Interviewer: The target is the PTS EIIB type-1 domain of Shigella flexneri GlvB: LDQAAGILQALGGVGNISSINNCATRLRIALHDMSQTLDDEVFKKLGAHGVFRSGDAIQVIIGLHVSQLREQLDSLINSHQSA

The starting antibody Fv, numbered sequentially along each chain, is: VH: EVQLVESGGGLVQPGGSLRLSCAASGFTFSDSWMNWVRQAPGKGLEWVGEIYSKKRGGTTHYAESVKGRFTISRDDSKNSLYLQMNSLKTEDTAVYYCARGIIEIEDGRVTSFYFDPWGQGTTVTVSS VL: DIVMTQTPLSLSVTPGQPASISCKSSQSLLDDDGTENLNWVLQKPGQSPQRLIYEASNLESGVPDRFSGSGSGTDFTLKISRVEAEDVGVYYCMQWASGLTFGQGTKLEIK

Modelled complex:
């Protein structure tokens, strides 16, 4: 849960996220403004093995628990939108 | 030489507890992503859980079958990985392996995901 | 969790004869980058598991070309065109599309 909140903040907050999904080991995030993301080292201290940026997309390699993390992120985003 | 050696297995009654240890040598243990994998008699390998290095948050994650009962920890000063098993059930009977996880990344894509090395295993028997 | 089902669980093969092992997953292992997140590994007696085939069909470096992998989605096959004595051990399929799970294993023995 602290991991999910930290990653959300490192991505520039809920308002910066266009979409989130995951594949096997990585989060795939479309962003409104890439410049609002924090440095790769912040993601790595939160558990990321790597961070890759291309255009409006950022991929954060998490590992085996990525689907659980994506669900936690979805929950945080939905809470913000409902508020 | 890169090695992992498990210990602490034995016979325990249902509802009991047991603590497994894994001694690492030949690599920088404090940088490692470590895993426990088990194999019940007549069954395949089952991932039990993981612990990240402290640089990567030191977090743990578990298979649903053991969540809430098993706890993984590490002591980087002793190059040791631990598995605390509580509320043991007969279905926890298995050979337990520690394993170092390897993930290789190229151009945003995971190109390798595997365990190397594995320990020799330690046997846990949960029986009345 | 994704359930991996291997058949058969045991094979007894005369040297020089082919062998085939099936692995079926409860969910598709196809990643959206086109990767099949399915490995085949062999655990020889007294050794750690070694990867034979990655991404369903690609041979690991140093693995003889008598091994091959095929399949996609939920159905995968490992084939050995000519079994040799050194091939004995337990073969597992392993998925990493969602968490990590192994098949039950297939023990290969020489007759």

Designer: Every structure and binding outcome here is computed, not measured.

Interviewer: Heavy E50 grazes target L64 and H65, and heavy K55 grazes target K44 and K45. With heavy E50M and K55Q, would binding get stronger?

Designer: No, it is predicted to weaken. No reliable pose emerges to explain why.

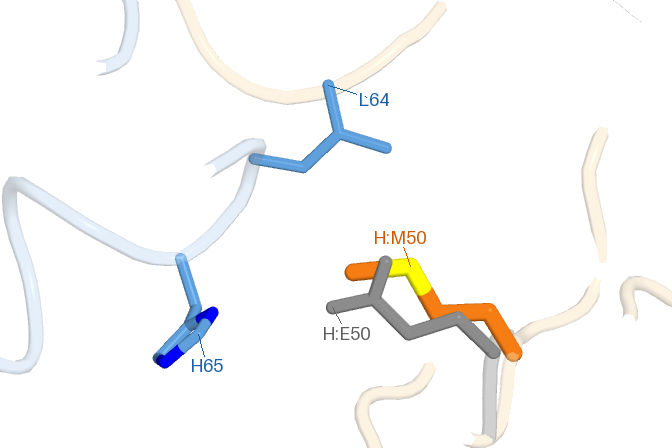
Heavy E50M beside target L64 and H65, with old side chains gray, new ones orange and target residues blue. These views use one predicted model apiece and draw its polar contacts as dashes; the text follows the consensus of the predictions, so the two can differ.

Interviewer: Heavy D107 brushes target F52, while light N37 and A97 brush target A24. What do heavy D107L with light N37I and A97M do to complex formation?

Designer: It is predicted to be about unchanged. Light M97 rests against target A24, but light D33 loses its salt bridge to target R26, perhaps offsetting that.

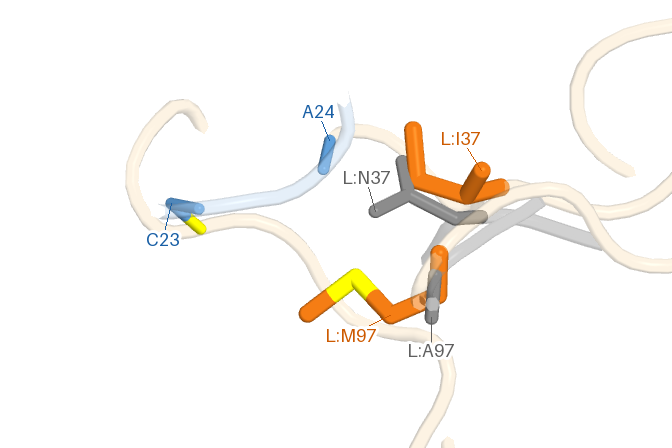
Light A97M and N37I beside target C23 and A24.

Interviewer: Heavy R109 skims target R26; heavy I102 and T111 lack steady contacts. Do heavy I102V, R109Y and T111E loosen the hold?

Designer: No, the predicted hold is similar. Heavy Y109 leans on target R26, which again loses its bridge to light D33.

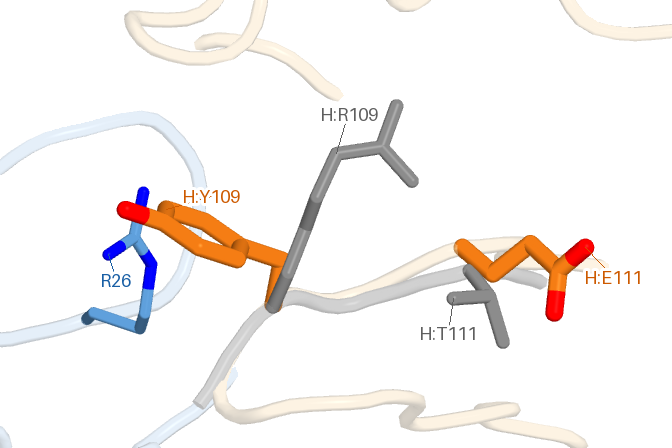
Heavy R109Y and T111E with target R26.

Interviewer: Heavy R56 hydrogen-bonds to the target backbone at G47 and A48, and heavy F113 touches target T25 and L64. How does binding compare after heavy R56Y and F113L?

Designer: It is modelled as comparable, so the starting design stays. The tyrosine spreads over target K44, K45 and G47, while the smaller leucine reaches only target L64.

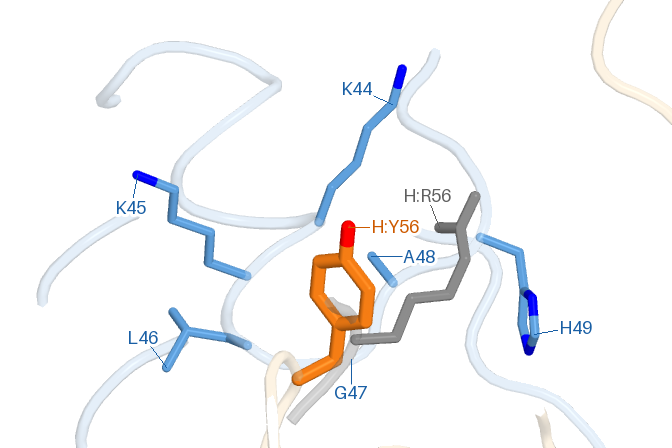
Heavy R56Y beside target K44 through H49.

Interviewer: Heavy I103 touches target H49. Could heavy I103M, together with R56Y and F113L, weaken the interaction?

Designer: Unlikely; it is predicted to strengthen, and all three carry forward. Only heavy I103M differs from the previous round, so it makes the difference in this combination. It still touches target H49, now joined by heavy Y56; flexible methionine may let its neighbours settle better.

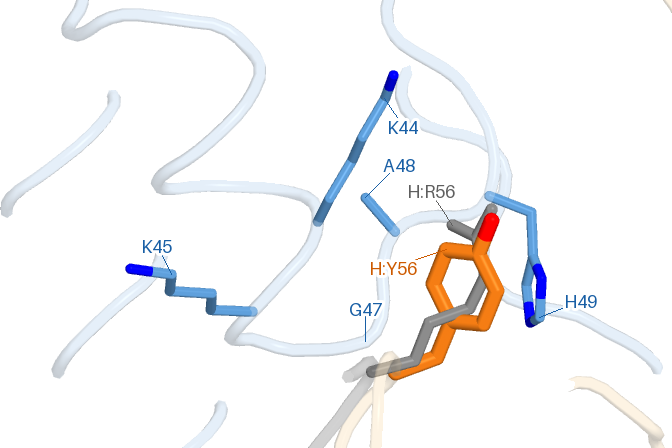
Heavy R56Y beside target K44, G47, A48 and H49.

Interviewer: Heavy Y52 touches target H49 and hydrogen-bonds to the target's L64 backbone; light N37 grazes target A24. With heavy Y52F and light N37V, do we lose affinity?

Designer: No, predicted affinity holds level, and neither is kept. The ring moves against target G47 and H65, suggesting its hydroxyl is dispensable.

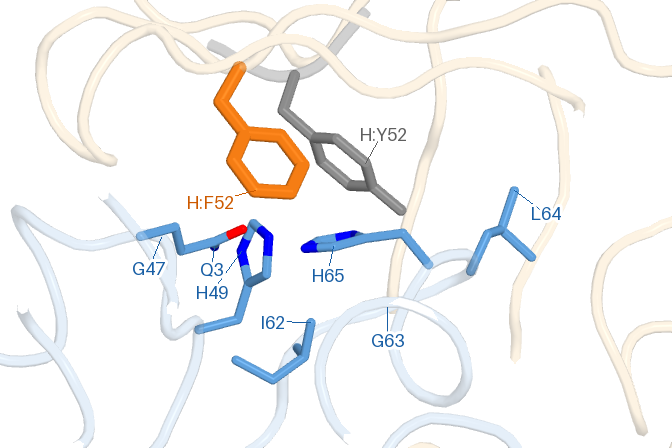
Heavy Y52F beside target G47, H49, L64 and H65.

Interviewer: Heavy K55 only brushes target K44 and K45. Would heavy K55E, paired with that same heavy Y52F, strengthen binding?

Designer: Yes, in the prediction, and both carry forward. Heavy F52 stays on target H49, and heavy E55 forms a salt bridge with target K44. Replacing repulsion with attraction plausibly helps, though that substitution is not isolated.

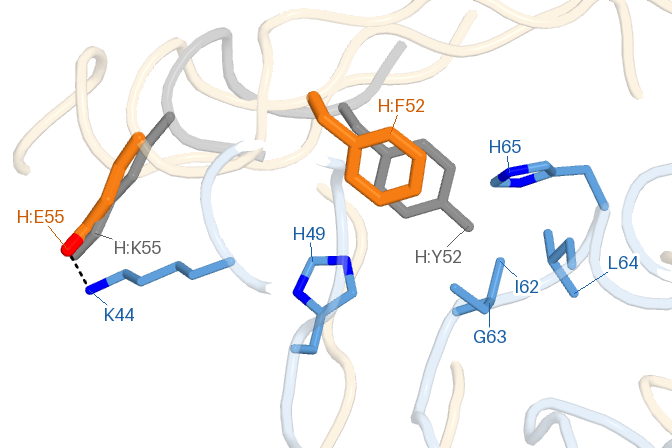
Heavy Y52F and K55E beside target K44 and H49.

Interviewer: Heavy V110 touches target T25; light D31 touches target C23 and hydrogen-bonds to the target's A24 backbone. How do heavy V110H and light D31A affect complex formation?

Designer: It is predicted to be strongly disfavoured. The histidine trades target T25 for a backbone hydrogen bond to target R26, and alanine cannot make aspartate's hydrogen bond. Either loss could matter.

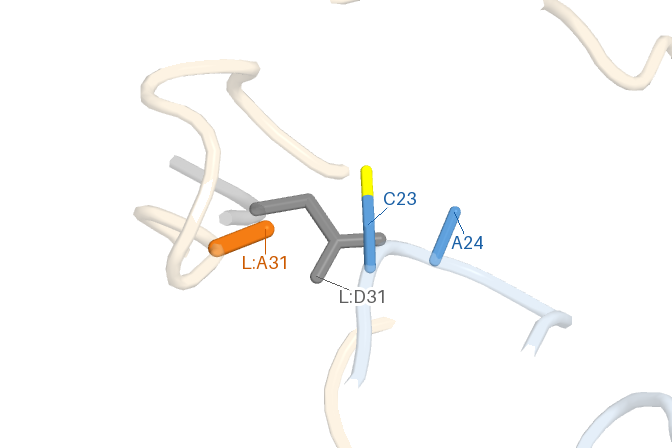
Light D31A beside target C23 and A24, with the old binder laid onto the new pose.

Interviewer: Heavy Y56 covers target K44, A48 and H49, heavy M103 touches target H49, and light S98 skims target S67. Do heavy Y56R and M103I with light S98N reduce the hold?

Designer: Probably, though the prediction is uncertain. Arginine and asparagine add hydrogen bonds, but these may not repay heavy E55's lost bridge to target K44.

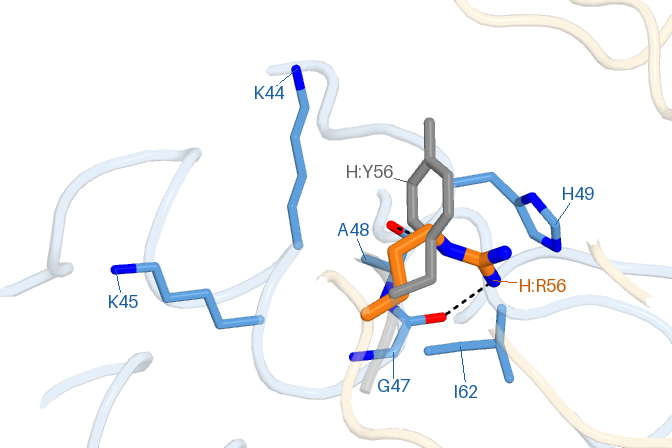
Heavy Y56R beside target K44, G47, A48 and H49.

Interviewer: Heavy V110 and light W96 rest on target T25, and light G99 grazes target L64. How does heavy V110N with light W96R and G99F compare with the best design so far?

Designer: Predicted binding is far worse, with no dependable pose. Losing nonpolar cover over target T25 is one possible cause.

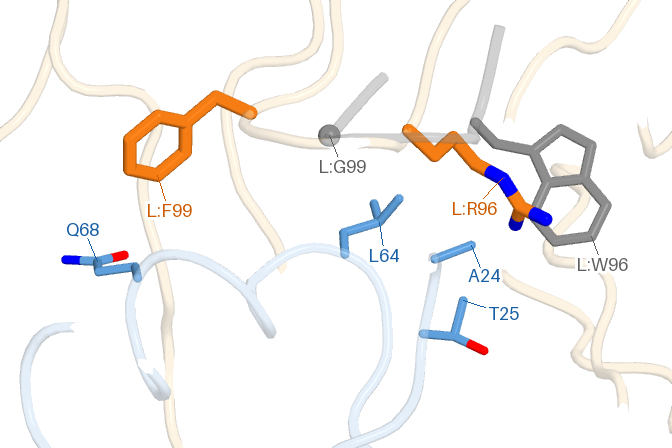
Light W96R and G99F beside target A24, T25 and L64.

Interviewer: Heavy I105 touches target H49 and I61, heavy G108 skims target R26, F52 and I61, and light L100 meets target L64. Could heavy I105F and G108F with light L100Y weaken the interaction?

Designer: Yes, a large weakening is predicted. Each ring finds contacts, but light D31 and D32 leave target C23, so the bulk may displace the light-chain loop.

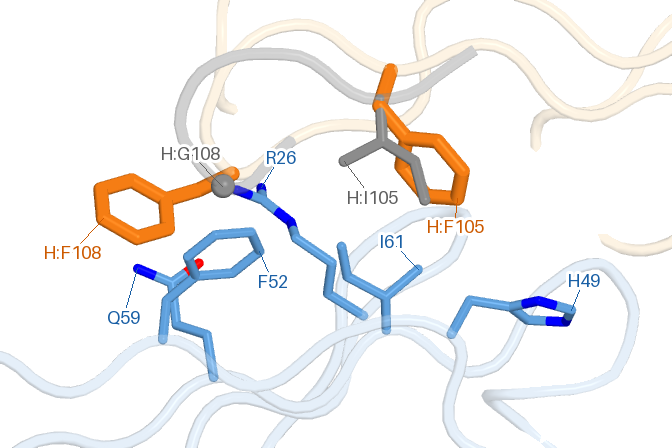
Heavy G108F and I105F beside target R26, H49, F52 and I61.

Interviewer: Heavy E55 bridges to target K44, and light D31 bonds to the target's A24 backbone. Do heavy E55Q and light D31M cost affinity?

Designer: Yes, predicted affinity falls sharply. Glutamine still hydrogen-bonds to target K44, and methionine touches target C23 and A24, but these neutral contacts seem poor replacements.

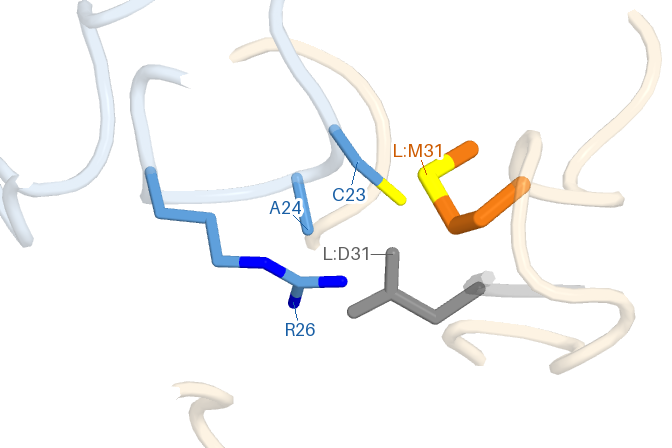
Light D31M beside target C23, A24 and R26.

Interviewer: With heavy E55 on target K44 and heavy M103 on target H49, would heavy E55K and M103I strengthen binding?

Designer: No, it is predicted to weaken greatly. Isoleucine still touches target H49, but the salt bridge disappears and heavy Y56 leaves target A48 and H49. Charge repulsion and poorer packing may both contribute.

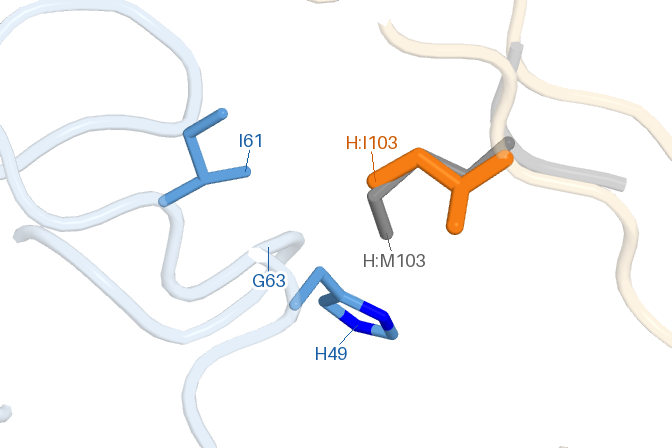
Heavy M103I beside target H49, I61 and G63.

Interviewer: Heavy G108 skims target R26, F52 and I61, heavy V110 meets target T25, and light D31 holds target C23 and A24. What do heavy G108W and V110N with light D31F do to complex formation?

Designer: It is predicted to be heavily disfavoured. Without a trustworthy pose, crowding by the rings is only a guess.

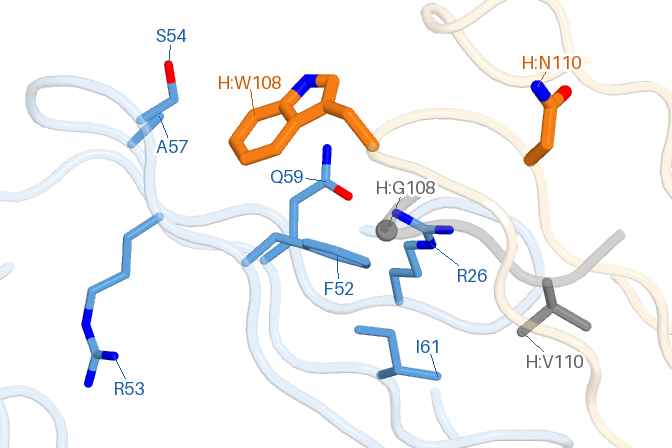
Heavy G108W and V110N beside target R26, F52 and I61.

Interviewer: Heavy E50 grazes target L64 and H65, heavy Y56 covers target K44, A48 and H49, and light N37 brushes target A24. Do heavy E50F and Y56H with light N37F loosen the hold?

Designer: Yes, the predicted hold is much reduced. The pose is too uncertain to single out a cause.

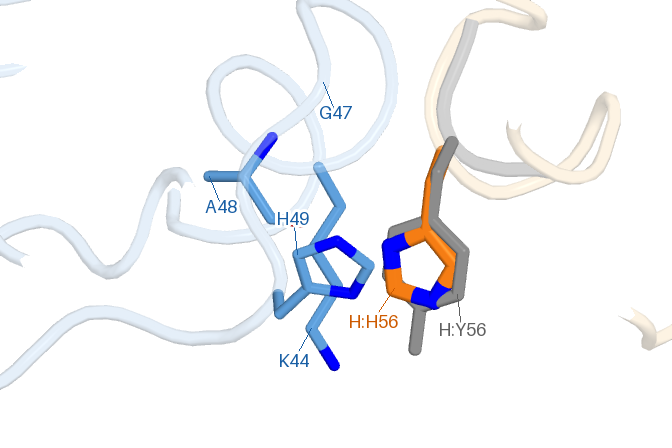
Heavy Y56H beside target K44, G47, A48 and H49.

Interviewer: Heavy F52 touches target H49, heavy L113 touches target L64, and heavy G108 skims target R26, F52 and I61. How does binding compare after heavy F52Y, G108E and L113F?

Designer: It is modelled as worse. Tyrosine bonds to the target's I62 backbone, glutamate meets target F52, and phenylalanine keeps target L64. Heavy I105 leaves target H49, perhaps because the larger residues shift its loop.

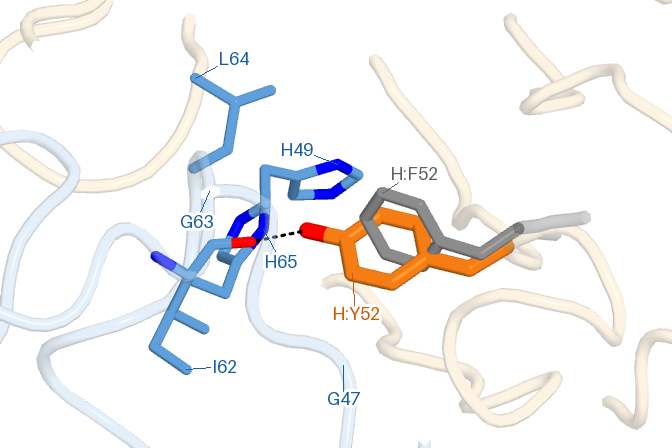
Heavy F52Y beside target H49, I62 and L64.

Interviewer: Heavy E55 pairs with target K44, and heavy M103 lies against target H49. Could heavy E55Y and M103H weaken the interaction?

Designer: Yes, it is expected to weaken severely. No clear pose forms, though tyrosine's inability to make a salt bridge may contribute.

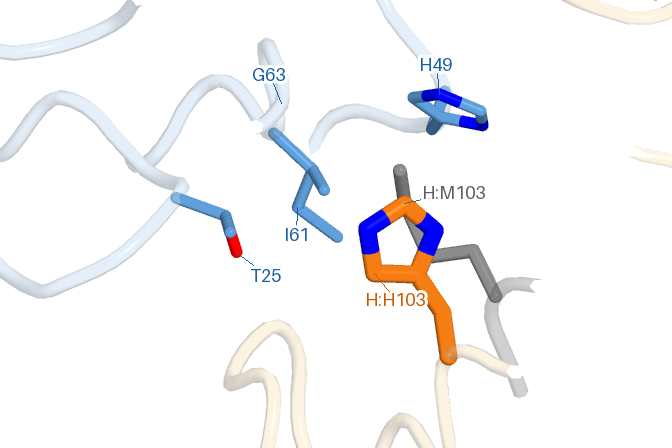
Heavy M103H beside target T25, H49 and I61.

Interviewer: Heavy W33 touches target L64; heavy S53 and light N58 have no lasting contact. With heavy W33N and S53A plus light N58K, do we lose affinity?

Designer: No, predicted affinity rises, and all three carry forward. Heavy N33 hydrogen-bonds to target H49, while the other two still lack steady contacts. Heavy F52 and Y56 gain contact with target G47, possibly using room the tryptophan frees, but no substitution is isolated.

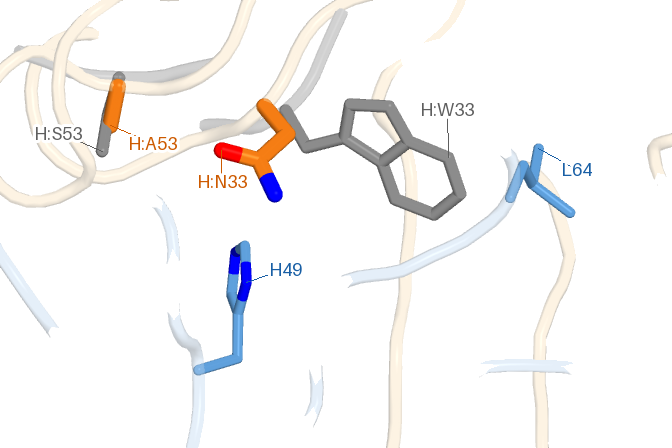
Heavy W33N and S53A with target H49 and L64.

Interviewer: Light D31 hydrogen-bonds to the backbone of target A24, a residue light N37 grazes. Would light D31L and N37F strengthen binding?

Designer: No, it is predicted to become far weaker. Leucine meets target C23 and phenylalanine meets target A24, but nonpolar contact apparently cannot replace the hydrogen bond.

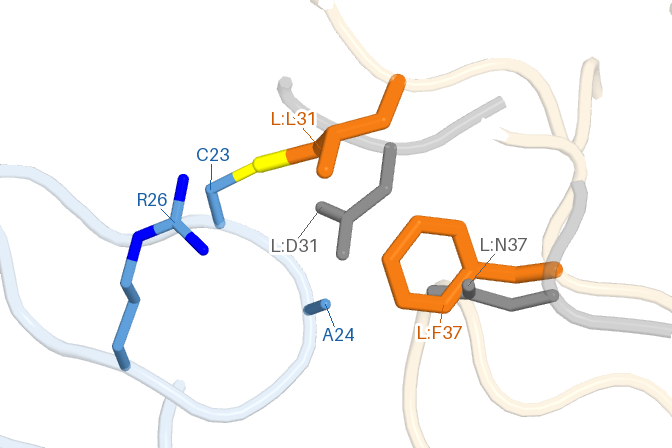
Light D31L and N37F beside target C23, A24 and R26.

Interviewer: Which design is best overall?

Designer: The one carrying heavy W33N, Y52F, S53A, K55E, R56Y, I103M and F113L with light N58K. It is predicted to bind far better than the start, with moderate confidence in its interface: VH: EVQLVESGGGLVQPGGSLRLSCAASGFTFSDSNMNWVRQAPGKGLEWVGEIFAKEYGGTTHYAESVKGRFTISRDDSKNSLYLQMNSLKTEDTAVYYCARGIMEIEDGRVTSLYFDPWGQGTTVTVSS VL: DIVMTQTPLSLSVTPGQPASISCKSSQSLLDDDGTENLNWVLQKPGQSPQRLIYEASKLESGVPDRFSGSGSGTDFTLKISRVEAEDVGVYYCMQWASGLTFGQGTKLEIK

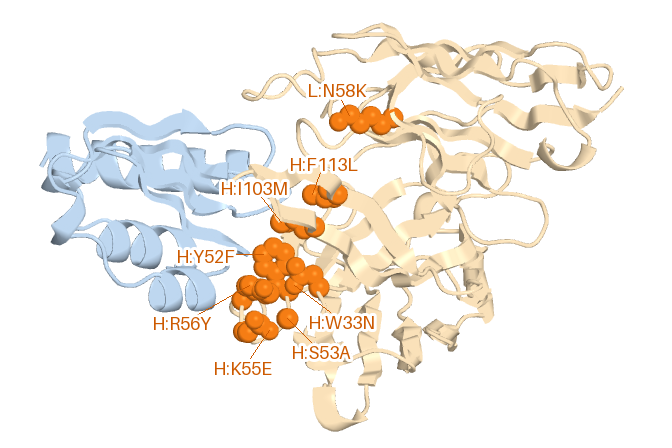
The final complex, with the target pale blue, the binder pale orange and substituted side chains as orange spheres.

Interviewer: What does this target want from a binder?

Designer: The predictions favour surrounding target H49 with aromatic heavy F52 and Y56, flexible heavy M103, aliphatic heavy I105 and hydrogen-bonding heavy N33. They favour acids facing the target's positive charges, with heavy E55 at target K44 and light D32 at target R28, plus light D31 bonding to the target's A24 backbone. Nonpolar heavy V110 and light W96 cover target T25, while heavy L113 and light L100 cover target L64.

They argue against removing the acid at heavy 55 or light 31, making heavy V110 polar, enlarging heavy G108 or making heavy E50 hydrophobic. Those substitutions always come with others, so each warning is an inference from a recurring pattern.